# Side-chain changes in a minibinder against a response regulatory domain

The target was a response regulatory domain-containing protein from Burkholderiaceae: MDVLVVEDNDVVADSLAFLLDCYGHRTTLVEDGESALSLLGCRAFELVLLDENLPGIKGSAVARSIVNTPFADRPFIVSMTGDSDDGGLTRLFDVCLQKPFSLEALLQVIEDAQGCGDASTLLAA

The starting design was a 65-residue minibinder: SSEEKAAKIIETAEMLRSIFDFLLRKILASSSSNAEEMFKRLVKFYIRGADKLLKKAEEIEKEIQ

Predicted complex (target, then binder):
């Protein structure tokens, strides 16, 4: 699965990319919402992992831009949030992962987005 | 502030360790012929992350001086 990871903390972003790459996903990292929107304008992604607390424009604003784009193949949108009182989760995100979330929960969300029940197998080198 | 930066380093280190522990357990539970190669990749990833954290800690130390 082609995944866009939007995360400003370089060690966190590298860690998520490494984990997903081990499970056979192709990850692309950007560190801010502006870069994310630029890539989404020229490349297709099946899923976007959005950190809510980005410098500059926030993850919700990135999600809003994606939802408002009239293209048929919009990505599945997963937010990574520390805020538990999001006013009833708008229709911007398909899934919200409340920090701290388990790595198993993250992998399960991605597996469910693929519609495949067997994404837990590590990728052979 | 320096305290905020240090707290973020600790939080990031916990994520790095968590990923290492999770993947190590999966490698050890696997009977894959690629387990040694997967382990080497995991160790290289962890060393890279730890080096980045060390550099961030050194920057905080300079700010205190």

The site was largely helical. At one end, the target offered a polar rim of Glu7, Asp8, Asn9, Asp10 and Asp14, set around Val11 and Val12. Past its Ser15 lay a hydrophobic patch of Phe18, Leu19, Cys22, Tyr23, Leu103 and Leu107.

The binder met this surface with two helices. The first laid Ile19, Phe22 and Leu23 on the patch. The second rested Phe45 on target Ser15 and Phe18, and paired Lys52 and Lys56 with target Asp14 and Asp10.

Every structure and every effect on binding described here was computed, not measured. Each round began from the best design so far, the baseline.

## Round 1: Met15→Asp + Leu23→Met

With Met15→Asp + Leu23→Met installed, the design was predicted to be a roughly equivalent binder. Binder Met15 had only grazed the target, so aspartate had little packing to lose. At binder position 23, methionine kept target Leu19 and Cye22 within reach and traded Phe18 for Tyr23, one aromatic neighbor for another. Neither change was kept.

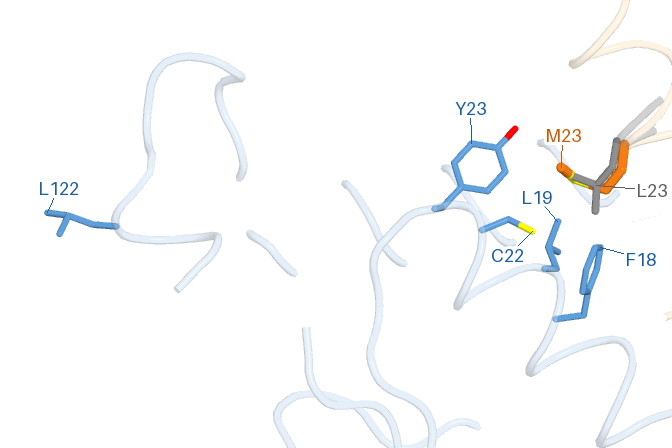
Leu23→Met, with the old side chain in gray, the new one in orange, and target residues including Phe18, Leu19, Cys22 and Tyr23 in blue. Here and below, any dashes link polar atoms that lie close in one sampled model; some don't hold up in repeat predictions, and the text doesn't count them.

## Round 2: Phe22→Pro

Given Phe22→Pro, the design was expected to bind far worse, and the change was dropped. The binder's ring had spanned target Leu19, Tyr23, Leu103, Glu104 and Leu107, whereas proline reached only Leu103. Proline also lacks the amide hydrogen a helix relies on, and new contacts with target Pro100 and Phe101 suggested that the binder had shifted.

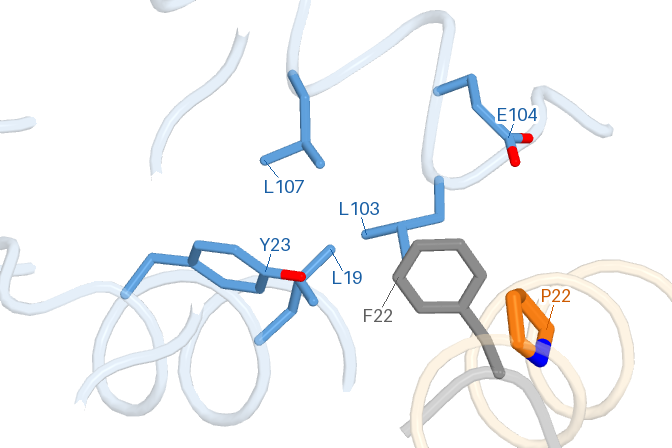
Phe22→Pro among target Leu19, Tyr23, Leu103, Glu104 and Leu107.

## Round 3: Met15→Tyr + Lys56→Gln

Between the baseline and the Met15→Tyr + Lys56→Gln variant, neither was clearly the better predicted binder. The tyrosine settled against target Val12, Ser15 and Leu16, while the neutral glutamine gave up the salt bridge to target Asp10. A gain may have offset a loss, or both may have mattered little. The baseline stood.

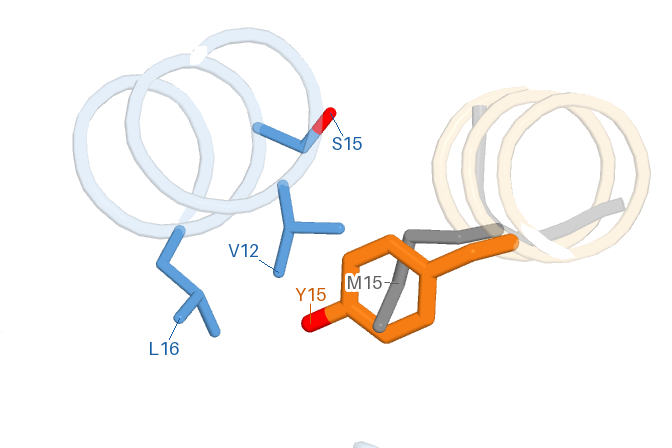
Met15→Tyr beside target Val12, Ser15 and Leu16.

## Round 4: Leu23→Phe + Gly49→Tyr

With Leu23→Phe + Gly49→Tyr in place, the design was modelled as a far inferior binder and set aside. Phenylalanine kept the leucine's partners. Tyrosine pressed on target Val11, which glycine had only brushed, while binder Lys52 lost its contact there and binder Ile19 lost target Leu19. Added bulk at either position may have pushed the surfaces apart.

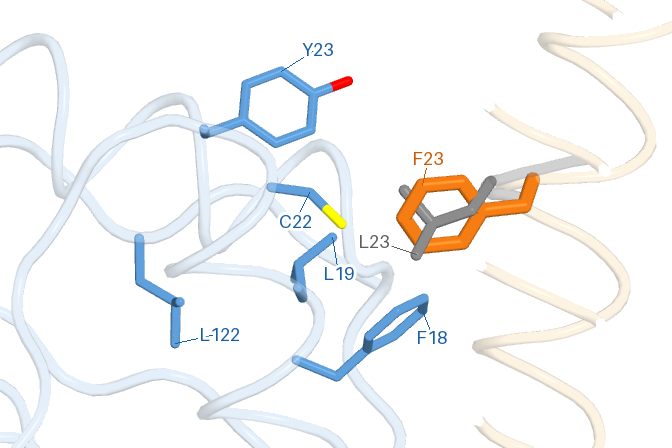
Leu23→Phe facing target Phe18, Leu19 and Cys22.

## Round 5: Leu23→Val

Given Leu23→Val alone, the design was predicted to bind much as before. The shorter side chain still met target Phe18 but no longer reached Leu19 or Cys22. Those contacts were apparently dispensable at this position, and the baseline kept its leucine.

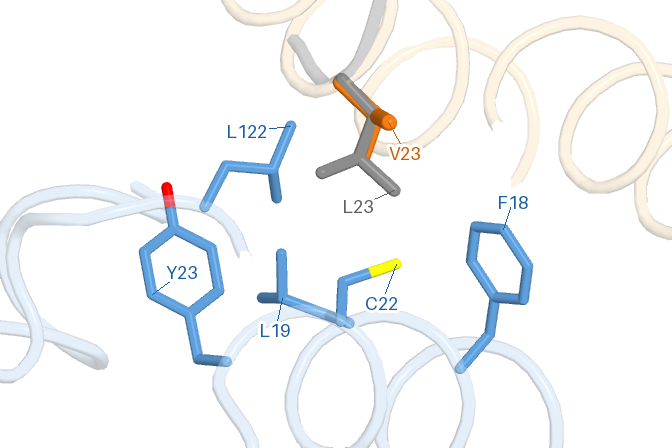
Leu23→Val near target Phe18, Leu19 and Cys22.

## Round 6: Ile19→Val

Of the baseline and the Ile19→Val variant, the better predicted binder was the variant, which became the new baseline. Valine, one carbon smaller, stayed on target Ser15 and Leu103 and let go of Leu19. Meanwhile, binder Leu16 came to rest on target Val11. Trimming this central side chain may have let the helix sit more comfortably.

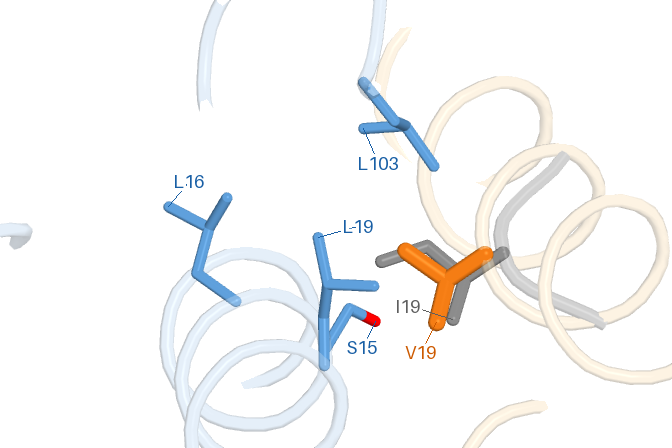
Ile19→Val with target Ser15, Leu16, Leu19 and Leu103.

## Round 7: Val19→Ala + Phe45→Asn

With Val19→Ala + Phe45→Asn installed, the design was computed to be a far poorer binder and was discarded. It could not be placed reliably on the target, so there were no new contacts to read. Binder Val19 had covered target Ser15 and Leu103, and binder Phe45 target Ser15 and Phe18. Stripping hydrophobic surface from both helices at once was probably too much.

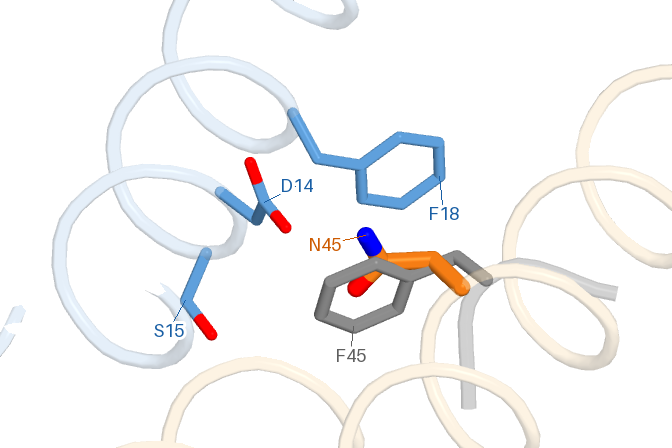
Phe45→Asn with target Asp14, Ser15 and Phe18.

## Round 8: Asp51→Arg + Ile60→Leu

Given Asp51→Arg + Ile60→Leu, the design was expected to bind better, and both changes were carried forward. Neither position touched the target consistently, before or after, so direct contacts did not explain this. Elsewhere, binder Lys8 gained a backbone hydrogen bond to target Asn9, and binder Glu11 met target Val12 while nearing the like-charged Glu7. A more positive binder may have suited the acidic rim.

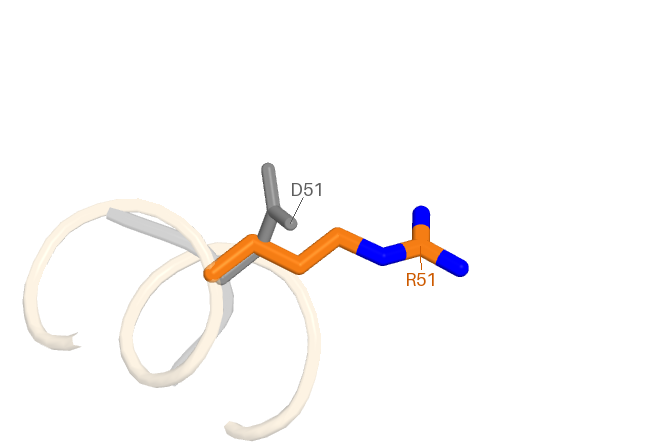
Asp51→Arg, with no target residue close enough to be drawn.

## Round 9: Met15→Leu + Ser18→Trp

Between the baseline and the Met15→Leu + Ser18→Trp variant, the baseline remained the better predicted binder by a wide margin. By now binder Met15 lay against target Val12, Ser15 and Leu16, and leucine missed the last of these. Tryptophan reached target Pro100, but binder Lys8 lost its links to target Asp8 and Asn9. The large ring may have displaced the helix, though its effect was not isolated.

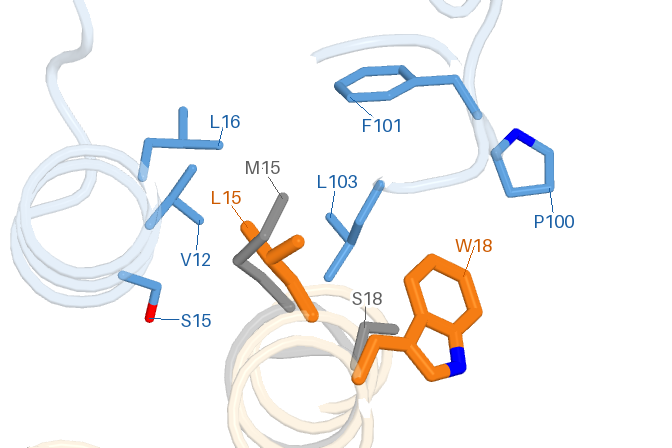
Met15→Leu + Ser18→Trp near target Val12, Ser15, Leu16, Pro100 and Leu103.

## Round 10: Leu23→Met + Lys56→Arg

With Leu23→Met + Lys56→Arg in place, the design was predicted to be an inferior binder, and neither change stayed. Arginine preserved the salt bridge to target Asp10 and added a hydrogen bond to Asn9. Methionine lost target Phe18, as in round 1, this time without gaining Tyr23. The contacts did not settle which change was responsible.

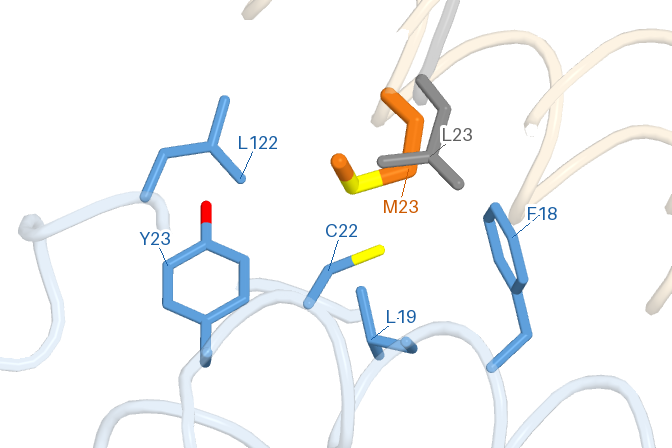
Leu23→Met beside target Phe18, Leu19, Cys22 and Tyr23.

## Round 11: Glu11→Leu + Phe45→Val

Given Glu11→Leu + Phe45→Val, the design was expected to bind worse, so the baseline held. Binder Glu11 had sat near the target's acidic Glu7 and Asp51, but had also touched Val12 and formed a salt bridge with Lys99. Leucine lost the attractions along with the repulsions. Valine kept target Phe18 but fell short of Ser15, so either change could have contributed.

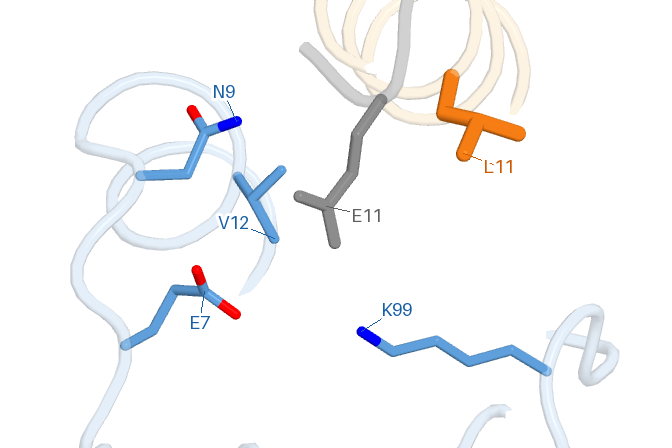
Glu11→Leu among target Glu7, Asn9, Val12 and Lys99.

## Round 12: Met15→Tyr + Phe45→Met

Of the baseline and the Met15→Tyr + Phe45→Met variant, the better modelled binder was still the baseline. Tyrosine matched the old partners of binder Met15, while methionine at position 45 held target Phe18 without Ser15. Binder Lys8 lost its hydrogen bond and binder Glu11 left target Val12, suggesting a looser fit at the polar end.

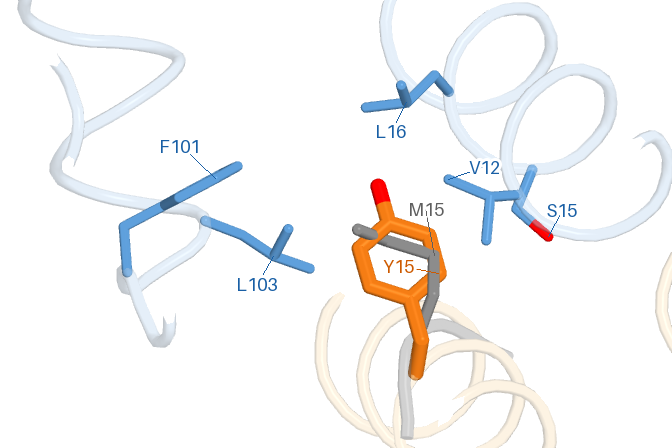
Met15→Tyr with target Val12, Ser15, Leu16, Phe101 and Leu103.

## Round 13: Gly49→Ile

With only Gly49→Ile installed, the design was predicted to be a far weaker binder, and glycine stayed. Isoleucine made contact with target Val11 and Asp14, yet binder Lys8 and Glu11 again lost their holds on target Asn9 and Val12. Together with round 4, this suggested that glycine's lack of a side chain let the second helix approach closely.

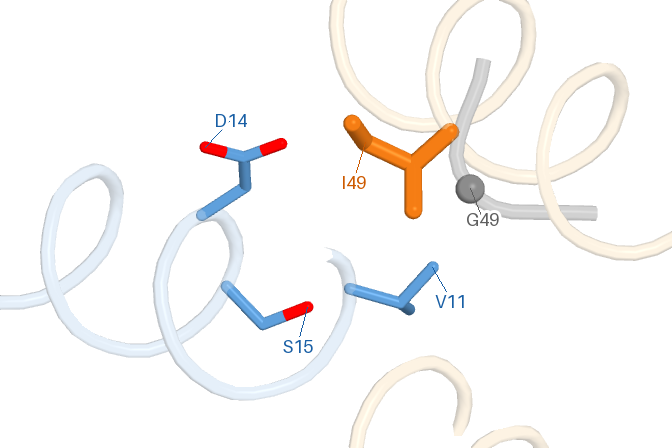
Gly49→Ile facing target Val11, Asp14 and Ser15.

## Round 14: Met15→Ile + Lys52→His

Given Met15→Ile + Lys52→His, the design was computed to bind worse and was not retained. The shorter, branched isoleucine merely skimmed target Ser15, giving up Val12 and Leu16. Histidine, usually uncharged, stayed on target Val11 but lost the salt bridge to Asp14. Binder Arg48 took over that partner, apparently without making up for the losses, which included binder Lys8's polar links.

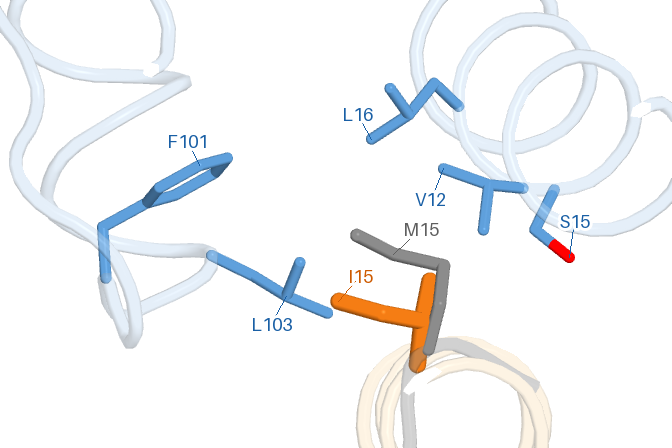
Met15→Ile near target Val12, Ser15 and Leu16.

## Round 15: Thr12→Gly + Leu16→Asn

Between the baseline and the Thr12→Gly + Leu16→Asn variant, the better predicted binder was the variant, and both changes were adopted. Glycine surrendered threonine's hydrogen bond to target Asn9 and its packing against Val11. Asparagine, like the leucine just before it, hardly met the target. However, binder Val19 now reached target Leu19, and binder Leu53 reached target Val11. Less bulk near the rim may have let both helices nestle in.

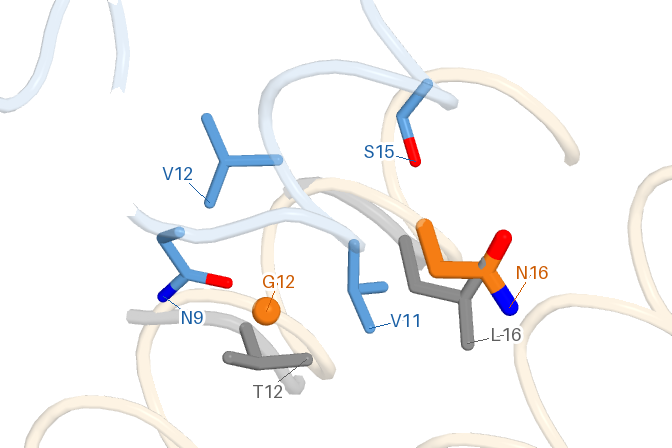
Thr12→Gly + Leu16→Asn beside target Asn9, Val11, Val12 and Ser15.

## Round 16: Asn16→Leu + Phe45→Met

With Asn16→Leu + Phe45→Met in place, the design was predicted to be about as good a binder, leaving the baseline unchanged. The restored leucine only grazed target Val11 and Ser15, and methionine again kept target Phe18 while losing Ser15. This hinted that binder Gly12 mattered more than Asn16 in round 15, although the accompanying change left that uncertain.

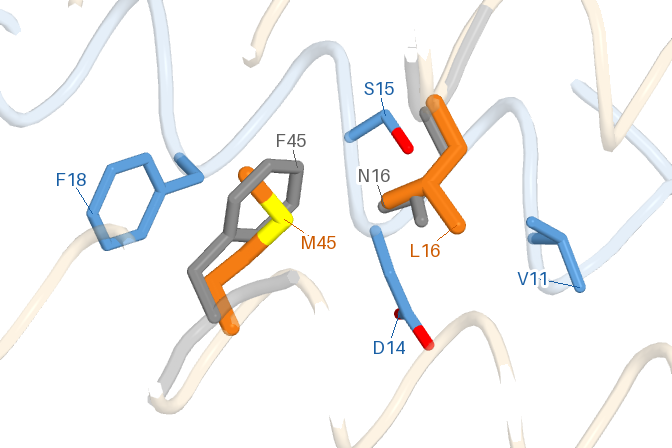
Asn16→Leu + Phe45→Met with target Val11, Asp14, Ser15 and Phe18.

## What this target wanted from a binder

The best design came from round 15 and was predicted to bind far better than the start, with a confidently modelled interface. It carried Thr12→Gly + Leu16→Asn + Ile19→Val + Asp51→Arg + Ile60→Leu.

Its sequence was: SSEEKAAKIIEGAEMNRSVFDFLLRKILASSSSNAEEMFKRLVKFYIRGARKLLKKAEELEKEIQ

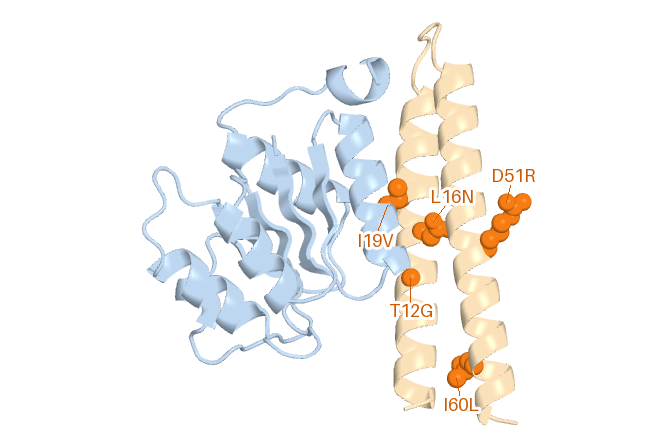
The whole final complex, with the target in pale blue, the binder in pale orange, and side chains that differ from the start as orange spheres.

The predictions favored a hydrophobic center of carefully matched sizes. On the binder, that meant a broad ring at Phe22, a compact valine at 19, and a long, flexible methionine at 15 across target Val12, Ser15 and Leu16. Binder position 23 accepted leucine or valine. Phenylalanine at 45 covered target Ser15 and Phe18, with methionine tolerated there in one pairing but not another.

Around that center, they favored complementary charges: binder Lys8, Lys52 and Lys56 opposite target Asp8, Asp14 and Asp10, and binder Glu11 opposite target Lys99. Near target Val11, where binder Leu53 rested, they favored leaving room, with glycine at binder position 49 and probably at 12.

They argued against proline at binder position 22, bulk at 49, shrinking 19 and 45 together and, less certainly, tryptophan at 18. On this surface, an extra contact at one position often came with weaker predicted binding, and the favored designs seemed to be those that let both helices sit close.